Editing a minibinder against a Levilactobacillus pentapeptide repeat protein

The starting design was an 86-residue minibinder, with two helices and a short strand lying against a pentapeptide repeat-containing protein from Levilactobacillus.

Target: MFINDNFYRAELTDVIFKNCTLVNCQLEAASLYRVQLQNCKLVGTTFDHAVFRDVVITDCDLLLDNLNEVKFTSVKIIASRLVEVNCLDSVMIKTQLTRCDLNQADFSGTGLKALDLSTCDFDELRLTANDLRGCHLNTEQAAYFAQQLLGVQLA

Starting binder: MSKPEIEASEGEIRQIISKIMSAINKAKKLKKSTSDENIKSELQKAIDELEEAKKSALAIYLELDAKDSETGDPLSKKDDIIIAKN

Predicted starting complex, target first:
């Protein structure tokens, strides 16, 4: 259990975290290579300017996390709560979000080209129209963004 | 506190934390974009104070979150850290 701990520029390689707690921790500019997070509580933790490569996050609670200016390469986030997450000005390469709760998250400045959000849930999701180019959406999500970004009325 | 009151208070403190995080993010962006060293120093002081406020608000959220749980058993879970080798 880690609470209010500072791991600035930590280098984590070949590590599996199971049932761990990292609340209000600072992992700014950290490097995570071949890391698995399984059933972890990561509430209020910041990863700003971090690098994630070959990372799998499964069944985790990332509520109120900061993931600003992060480079994600070959990352999978599965069945996780990303509610009220800030993921501003980040880069996503070969990255997947599957069955995640994205309600009230902010992806502004993070291009979602080739990402598939169709299995994710949200009532609100902040991003710009440019960030959405090339993103795969289900019909309900497409209607939401048509309404929110273009002012379209739904029938 | 009743369960509906706990859930409402939990929601309100989450909104407070979210707004603190937004202020931190904006202050960091402004600090990065300015060339004035005095402004950078003052923005860093503001960021540090906002981080302390976030810490305090998160403590309240965690207390309310624990009260909202019917089982209240986060301590029954064991932390597992495994060093994986290729």

Every structure here was computed, and every binding outcome is a prediction from a modelled interface, not a measurement.

The binder's first helix covered target Leu63 and Leu64 and formed salt bridges to Asp48, Glu69 and Glu84. Its second helix crossed target Val23, Asn24 and Gly44, while its strand region paired backbone to backbone with target Asp14, Ile16 and Lys18. Each step edited the best binder so far, called the parent.

1. What R14E, K55R and K77I did to predicted binding was weaken it. In the binder's first helix, Arg14 had rested on target Leu63 and paired with Glu84, so glutamate there may have brought repulsion. Binder Lys55 had touched target Asn4, and Lys77 only grazed Asn39. The variant had no reliable pose, leaving the cause uncertain.

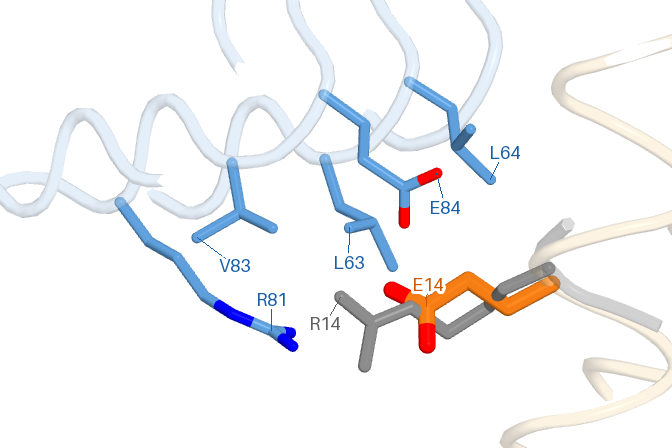
R14E near target Leu63, Arg81 and Glu84, with the old side chain gray, the new one orange and target residues blue. Throughout, dashed lines are the polar contacts of just the one model drawn; the description keeps to bonds found in a majority of the models.

2. With D80G and K85H, both in loops flanking the strand, predicted affinity was roughly preserved. Glycine lost the backbone hydrogen bond from binder position 80 to target Lys18, but neighbouring Ile81 took it over. Binder His85 added a backbone bond to target Asp14. The strand seemed to trade contacts evenly, and the parent stayed.

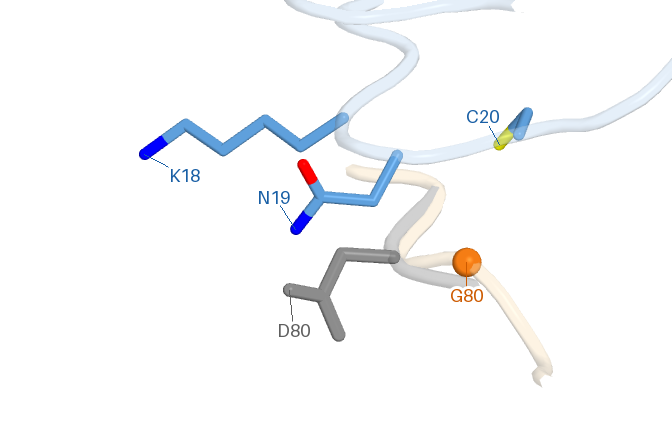
D80G beside target Lys18, Asn19 and Cys20.

3. For I17L, K29V and D80E, the predicted effect was about neutral. Binder Leu17 covered target Leu64 as isoleucine had, and Val29 gave up only a marginal contact with Asp89. Binder Glu80 lost the backbone bond to target Lys18 at no evident cost. Nothing was kept.

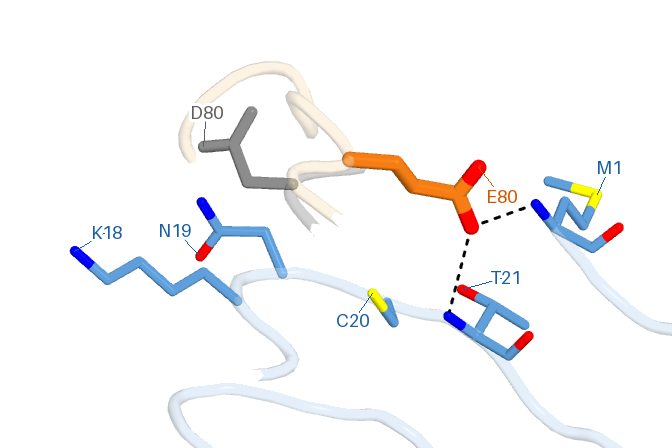
D80E near target Lys18, Asn19 and Cys20.

4. L58M and K85H strengthened predicted binding and made a new parent. In the second helix, Leu58 had lain on target Asn24 and Gly44, whereas the longer, flexible methionine reached Val23, Asn24 and Val43. Binder His85 settled against target Asp14, and Glu51 gained a hydrogen bond to target Gln26. Better hydrophobic coverage plausibly helped, though neither edit was tested alone.

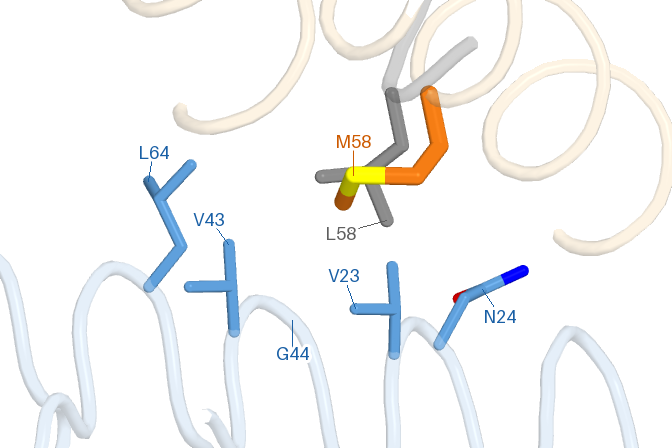
L58M among target Val23, Asn24, Val43 and Gly44.

5. Where M58T and D80E were made, modelled affinity slipped. Binder Thr58 kept target Asn24 but lost both valines, probably because it was too short. Binder Glu80 made a backbone bond to target Lys18, which did not make up the difference.

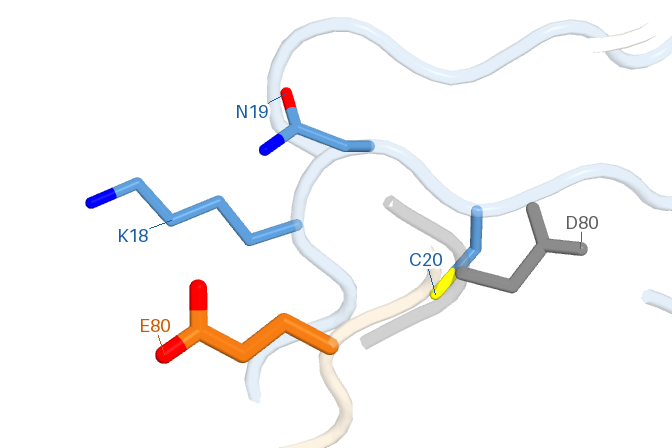
D80E near target Lys18 and Cys20, with the old binder laid onto the new pose.

6. K55F and D65N, both in the second helix, were predicted to be unfavorable. Binder Phe55 simply touched target Asn4, as lysine had. The neutral Asn65 gave up the salt bridge to target Lys41, a likely cost, and binder Lys54 lost a hydrogen bond to target Asn24.

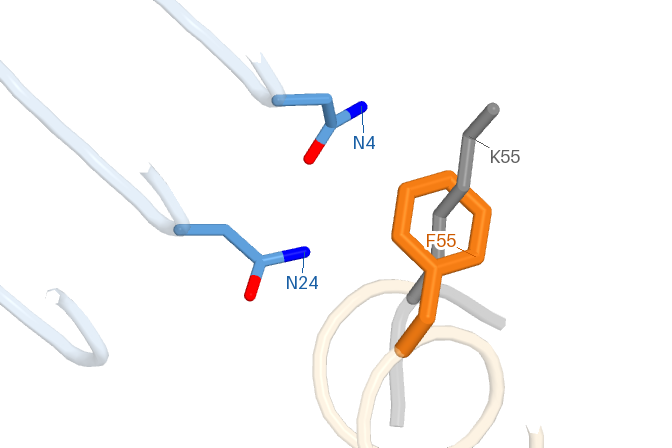
K55F beside target Asn4 and Asn24.

7. R14S and L62K weakened predicted binding greatly. Serine removed the long side chain that had reached target Leu63 and Glu84, while lysine put a charge where binder Leu62 had covered target Val23. Either could have hurt, and no dependable pose emerged to tell them apart.

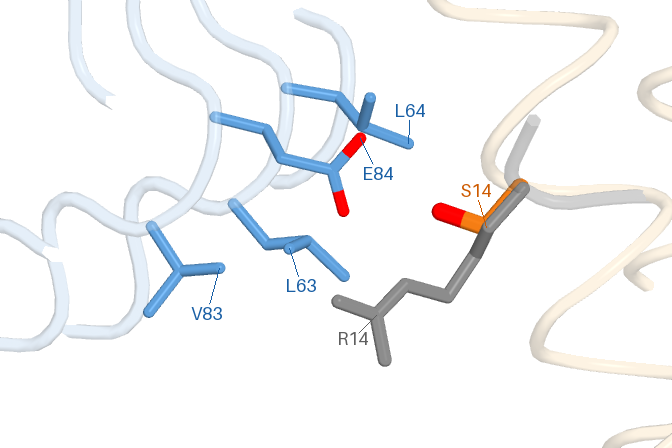
R14S near target Leu63 and Glu84, with the variant laid onto the parent's pose.

8. With D79R and I83M, expected affinity stayed about level. Binder loop position 79 went from brushing target Lys18 and Asn19 to brushing Asn39. In the strand, Met83 lost isoleucine's packing and backbone bond with target Ile16, and the pose shifted. The contacts did not explain why this cost so little. The parent stayed.

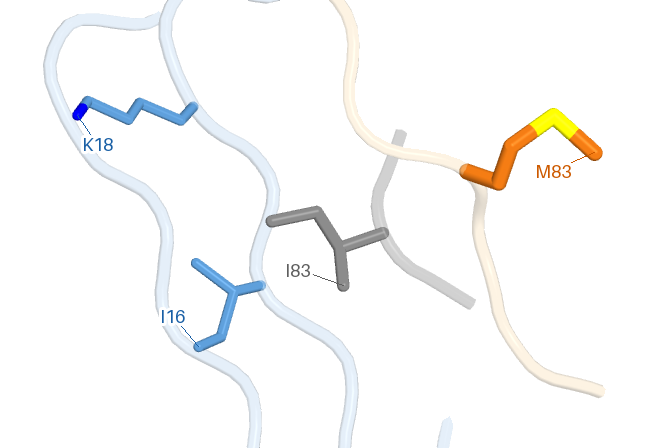
I83M near target Ile16 and Lys18.

9. The predicted effect of R14K, M21Q and I83V was unfavorable. Binder Lys14 lay on target Leu63 and Leu64 but lacked the salt bridge to Glu84. In the same helix, polar Gln21 left target Leu64 for Asn66, while Val83 in the strand lost hold of target Ile16. Reduced hydrophobic packing at those two sites may have contributed.

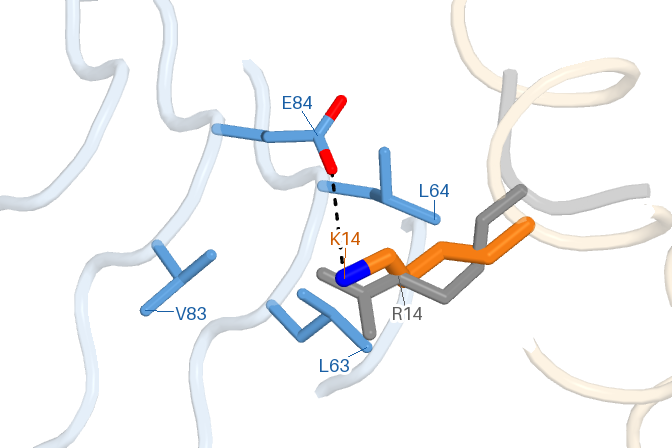
R14K near target Leu63, Leu64 and Glu84.

10. What R14F and K28R did to modelled binding was weaken it sharply. A rigid ring replaced the arginine that had paired with target Glu84, and arginine replaced a binder lysine then paired with target Glu28. Since K28R preserved charge, the ring was the likelier suspect, but there was no trustworthy pose to check.

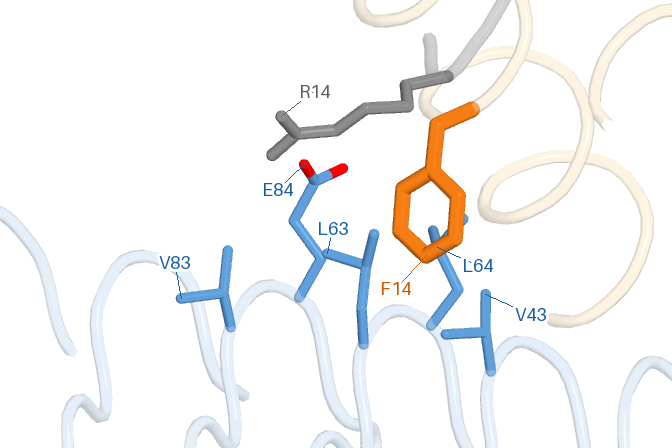
R14F near target Leu63, Leu64 and Glu84, with the variant laid onto the parent's pose.

11. Where M58I, D65K and I83D were made, predicted affinity fell. Binder Ile58 touched target Asn24 and Gly44 but neither valine. Binder Lys65 lost the salt bridge to target Lys41, whose charge it now shared. Binder Asp83 kept the backbone bond to target Ile16 without the packing. All three were plausible costs.

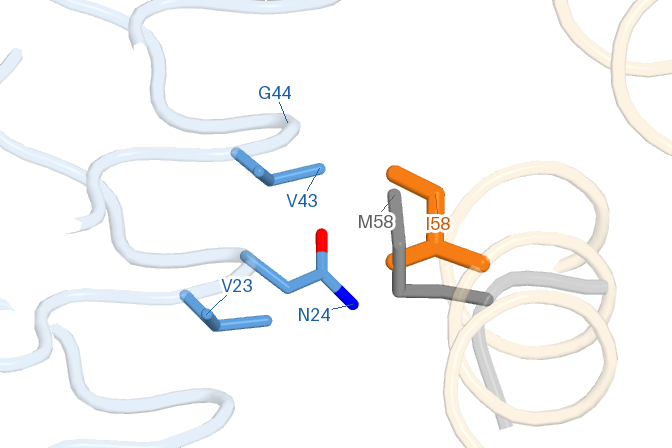
M58I among target Val23, Asn24, Val43 and Gly44.

12. I17L and L75K came out about neutral for predicted binding. Binder Leu17 again covered target Leu64, and loop position 75 lost only a glancing contact with Lys41. The bond from binder Glu51 to target Gln26 also vanished, suggesting it mattered little. Neither edit was kept.

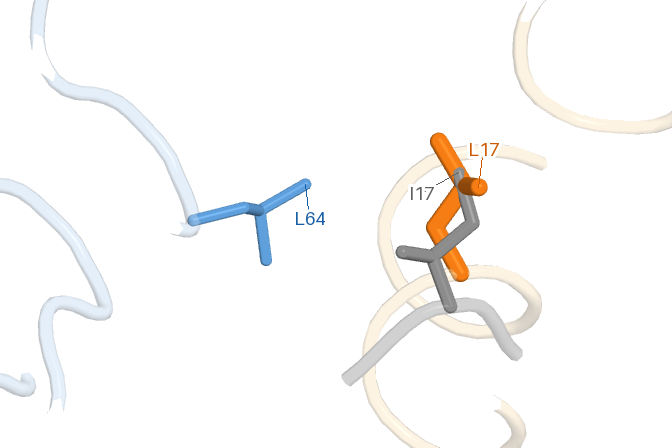
I17L against target Leu64.

13. M21F and N25R weakened computed binding. Binder Phe21 left target Leu64 for Gly44, Thr46 and Asn66, perhaps too bulky for methionine's spot. One helical turn along, Asn25 had hydrogen-bonded to target Asn66 and Asn68, which the longer arginine merely skimmed.

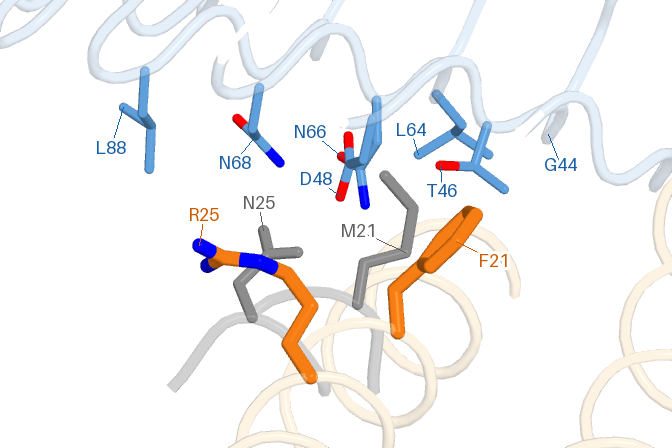
M21F and N25R near target Gly44, Thr46, Leu64, Asn66 and Asn68.

14. With M21A, L62I and H85Q, expected affinity dropped. Binder Ala21 no longer reached target Leu64, and Gln85 let go of target Asp14. Binder Ile62 kept target Val23 and added Ile3, so the two lost contacts seemed the likelier explanation.

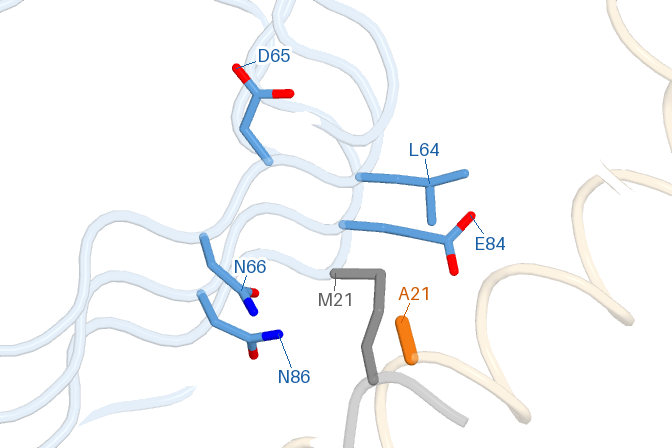
M21A near target Leu64 and Asn66.

15. R14T and Y61W were favorable for predicted binding, and both were carried forward. Binder Thr14 rested on target Leu64, giving up arginine's salt bridge but also its like-charge approach to target Arg81. Binder Ser18 now hydrogen-bonded to target Glu84. In the second helix, tryptophan's larger ring covered target Val43 as well as the Leu63 that tyrosine had touched. Either edit could have supplied the gain.

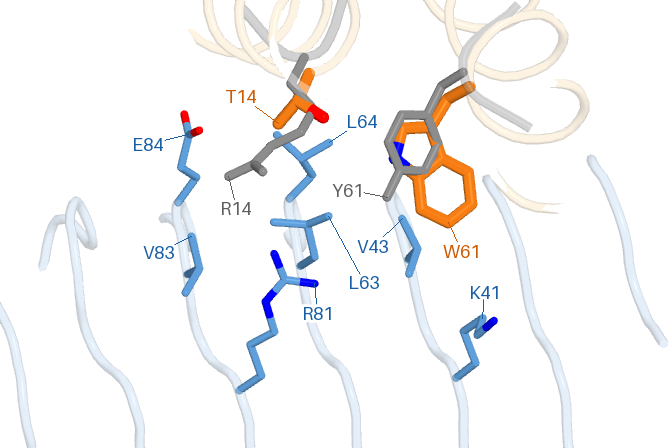
R14T and Y61W near target Val43, Leu63, Leu64, Arg81 and Glu84.

16. M21I, K55N and D80G strengthened predicted binding, giving the next parent. Binder Ile21 kept the target Leu64 contact that glutamine, phenylalanine and alanine had lost. Binder Asn55 exchanged lysine's packing on target Asn4 for a hydrogen bond to Asn24. Binder Gly80 stayed peripheral, but Ile81 gained a backbone bond to target Lys18, as in step 2. The credit could not be divided among them.

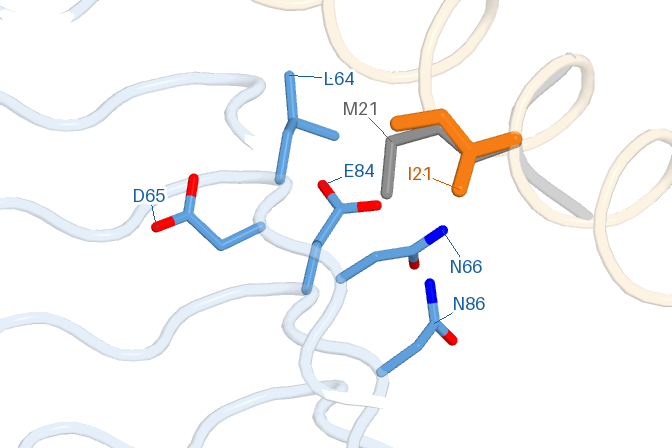
M21I near target Leu64 and Asn66.

17. Where T14G and L75I were made, modelled affinity declined. Binder Thr14 had been lying on target Leu63 and Leu64, whereas glycine hardly met Leu64 and also tends to destabilize helices. Binder position 75 made no lasting target contact either way, which pointed to the glycine.

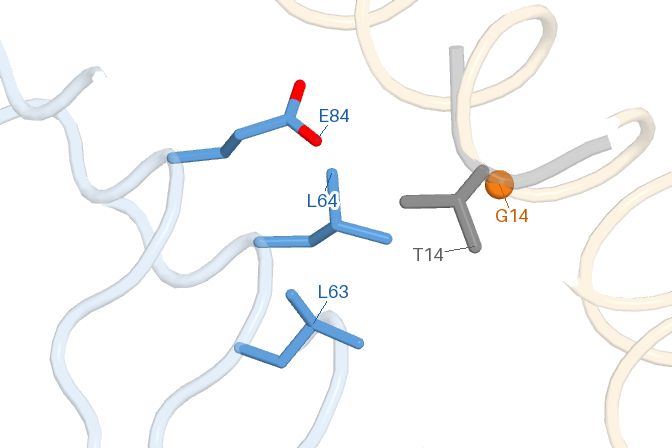
T14G near target Leu63, Leu64 and Glu84.

The best design came from step 16. It carried R14T, M21I, K55N, L58M, Y61W, D80G and K85H, and was predicted to bind far better than the start, with a confidently modelled interface.

Final binder: MSKPEIEASEGEITQIISKIISAINKAKKLKKSTSDENIKSELQKAIDELEEAKNSAMAIWLELDAKDSETGDPLSKKDGIIIAHN

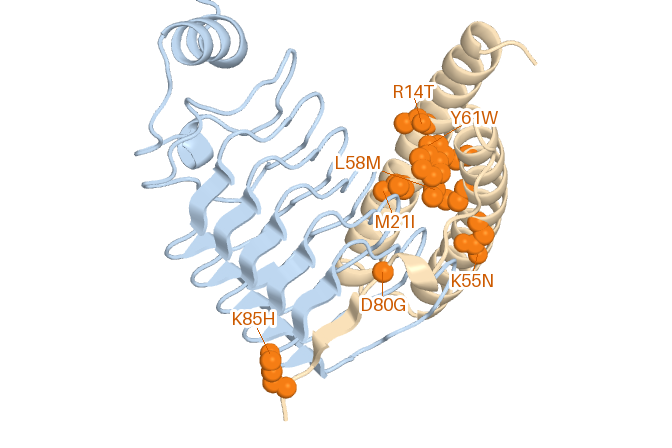
The final complex, with the target pale blue, the binder pale orange and side chains that differ from the start as orange spheres.

The predictions favored close hydrophobic coverage of target Val23, Val43, Leu63 and Leu64. On the binder, that meant compact threonine at 14, isoleucine or leucine at 17, isoleucine at 21, methionine at 58, tryptophan at 61 and leucine at 62. Around that patch they favored matched polar partners: binder Asp65 for target Lys41, Lys32 for Glu69, Asn25 for Asn66 and Asn68, Lys54 and Asn55 for Asn24, and Gln15 and Ser18 for Glu84. Binder Ile81, Ile83 and His85 supplied backbone pairing with target Lys18, Ile16 and Asp14, while the loop before them tolerated several changes.

Since edits always came in groups, the warnings are inferences. The predictions argued against glycine, serine, glutamate, lysine or phenylalanine at binder position 14, tiny, polar or aromatic side chains at 21, threonine or isoleucine at 58, lysine at 62, and losing the negative charge at 65.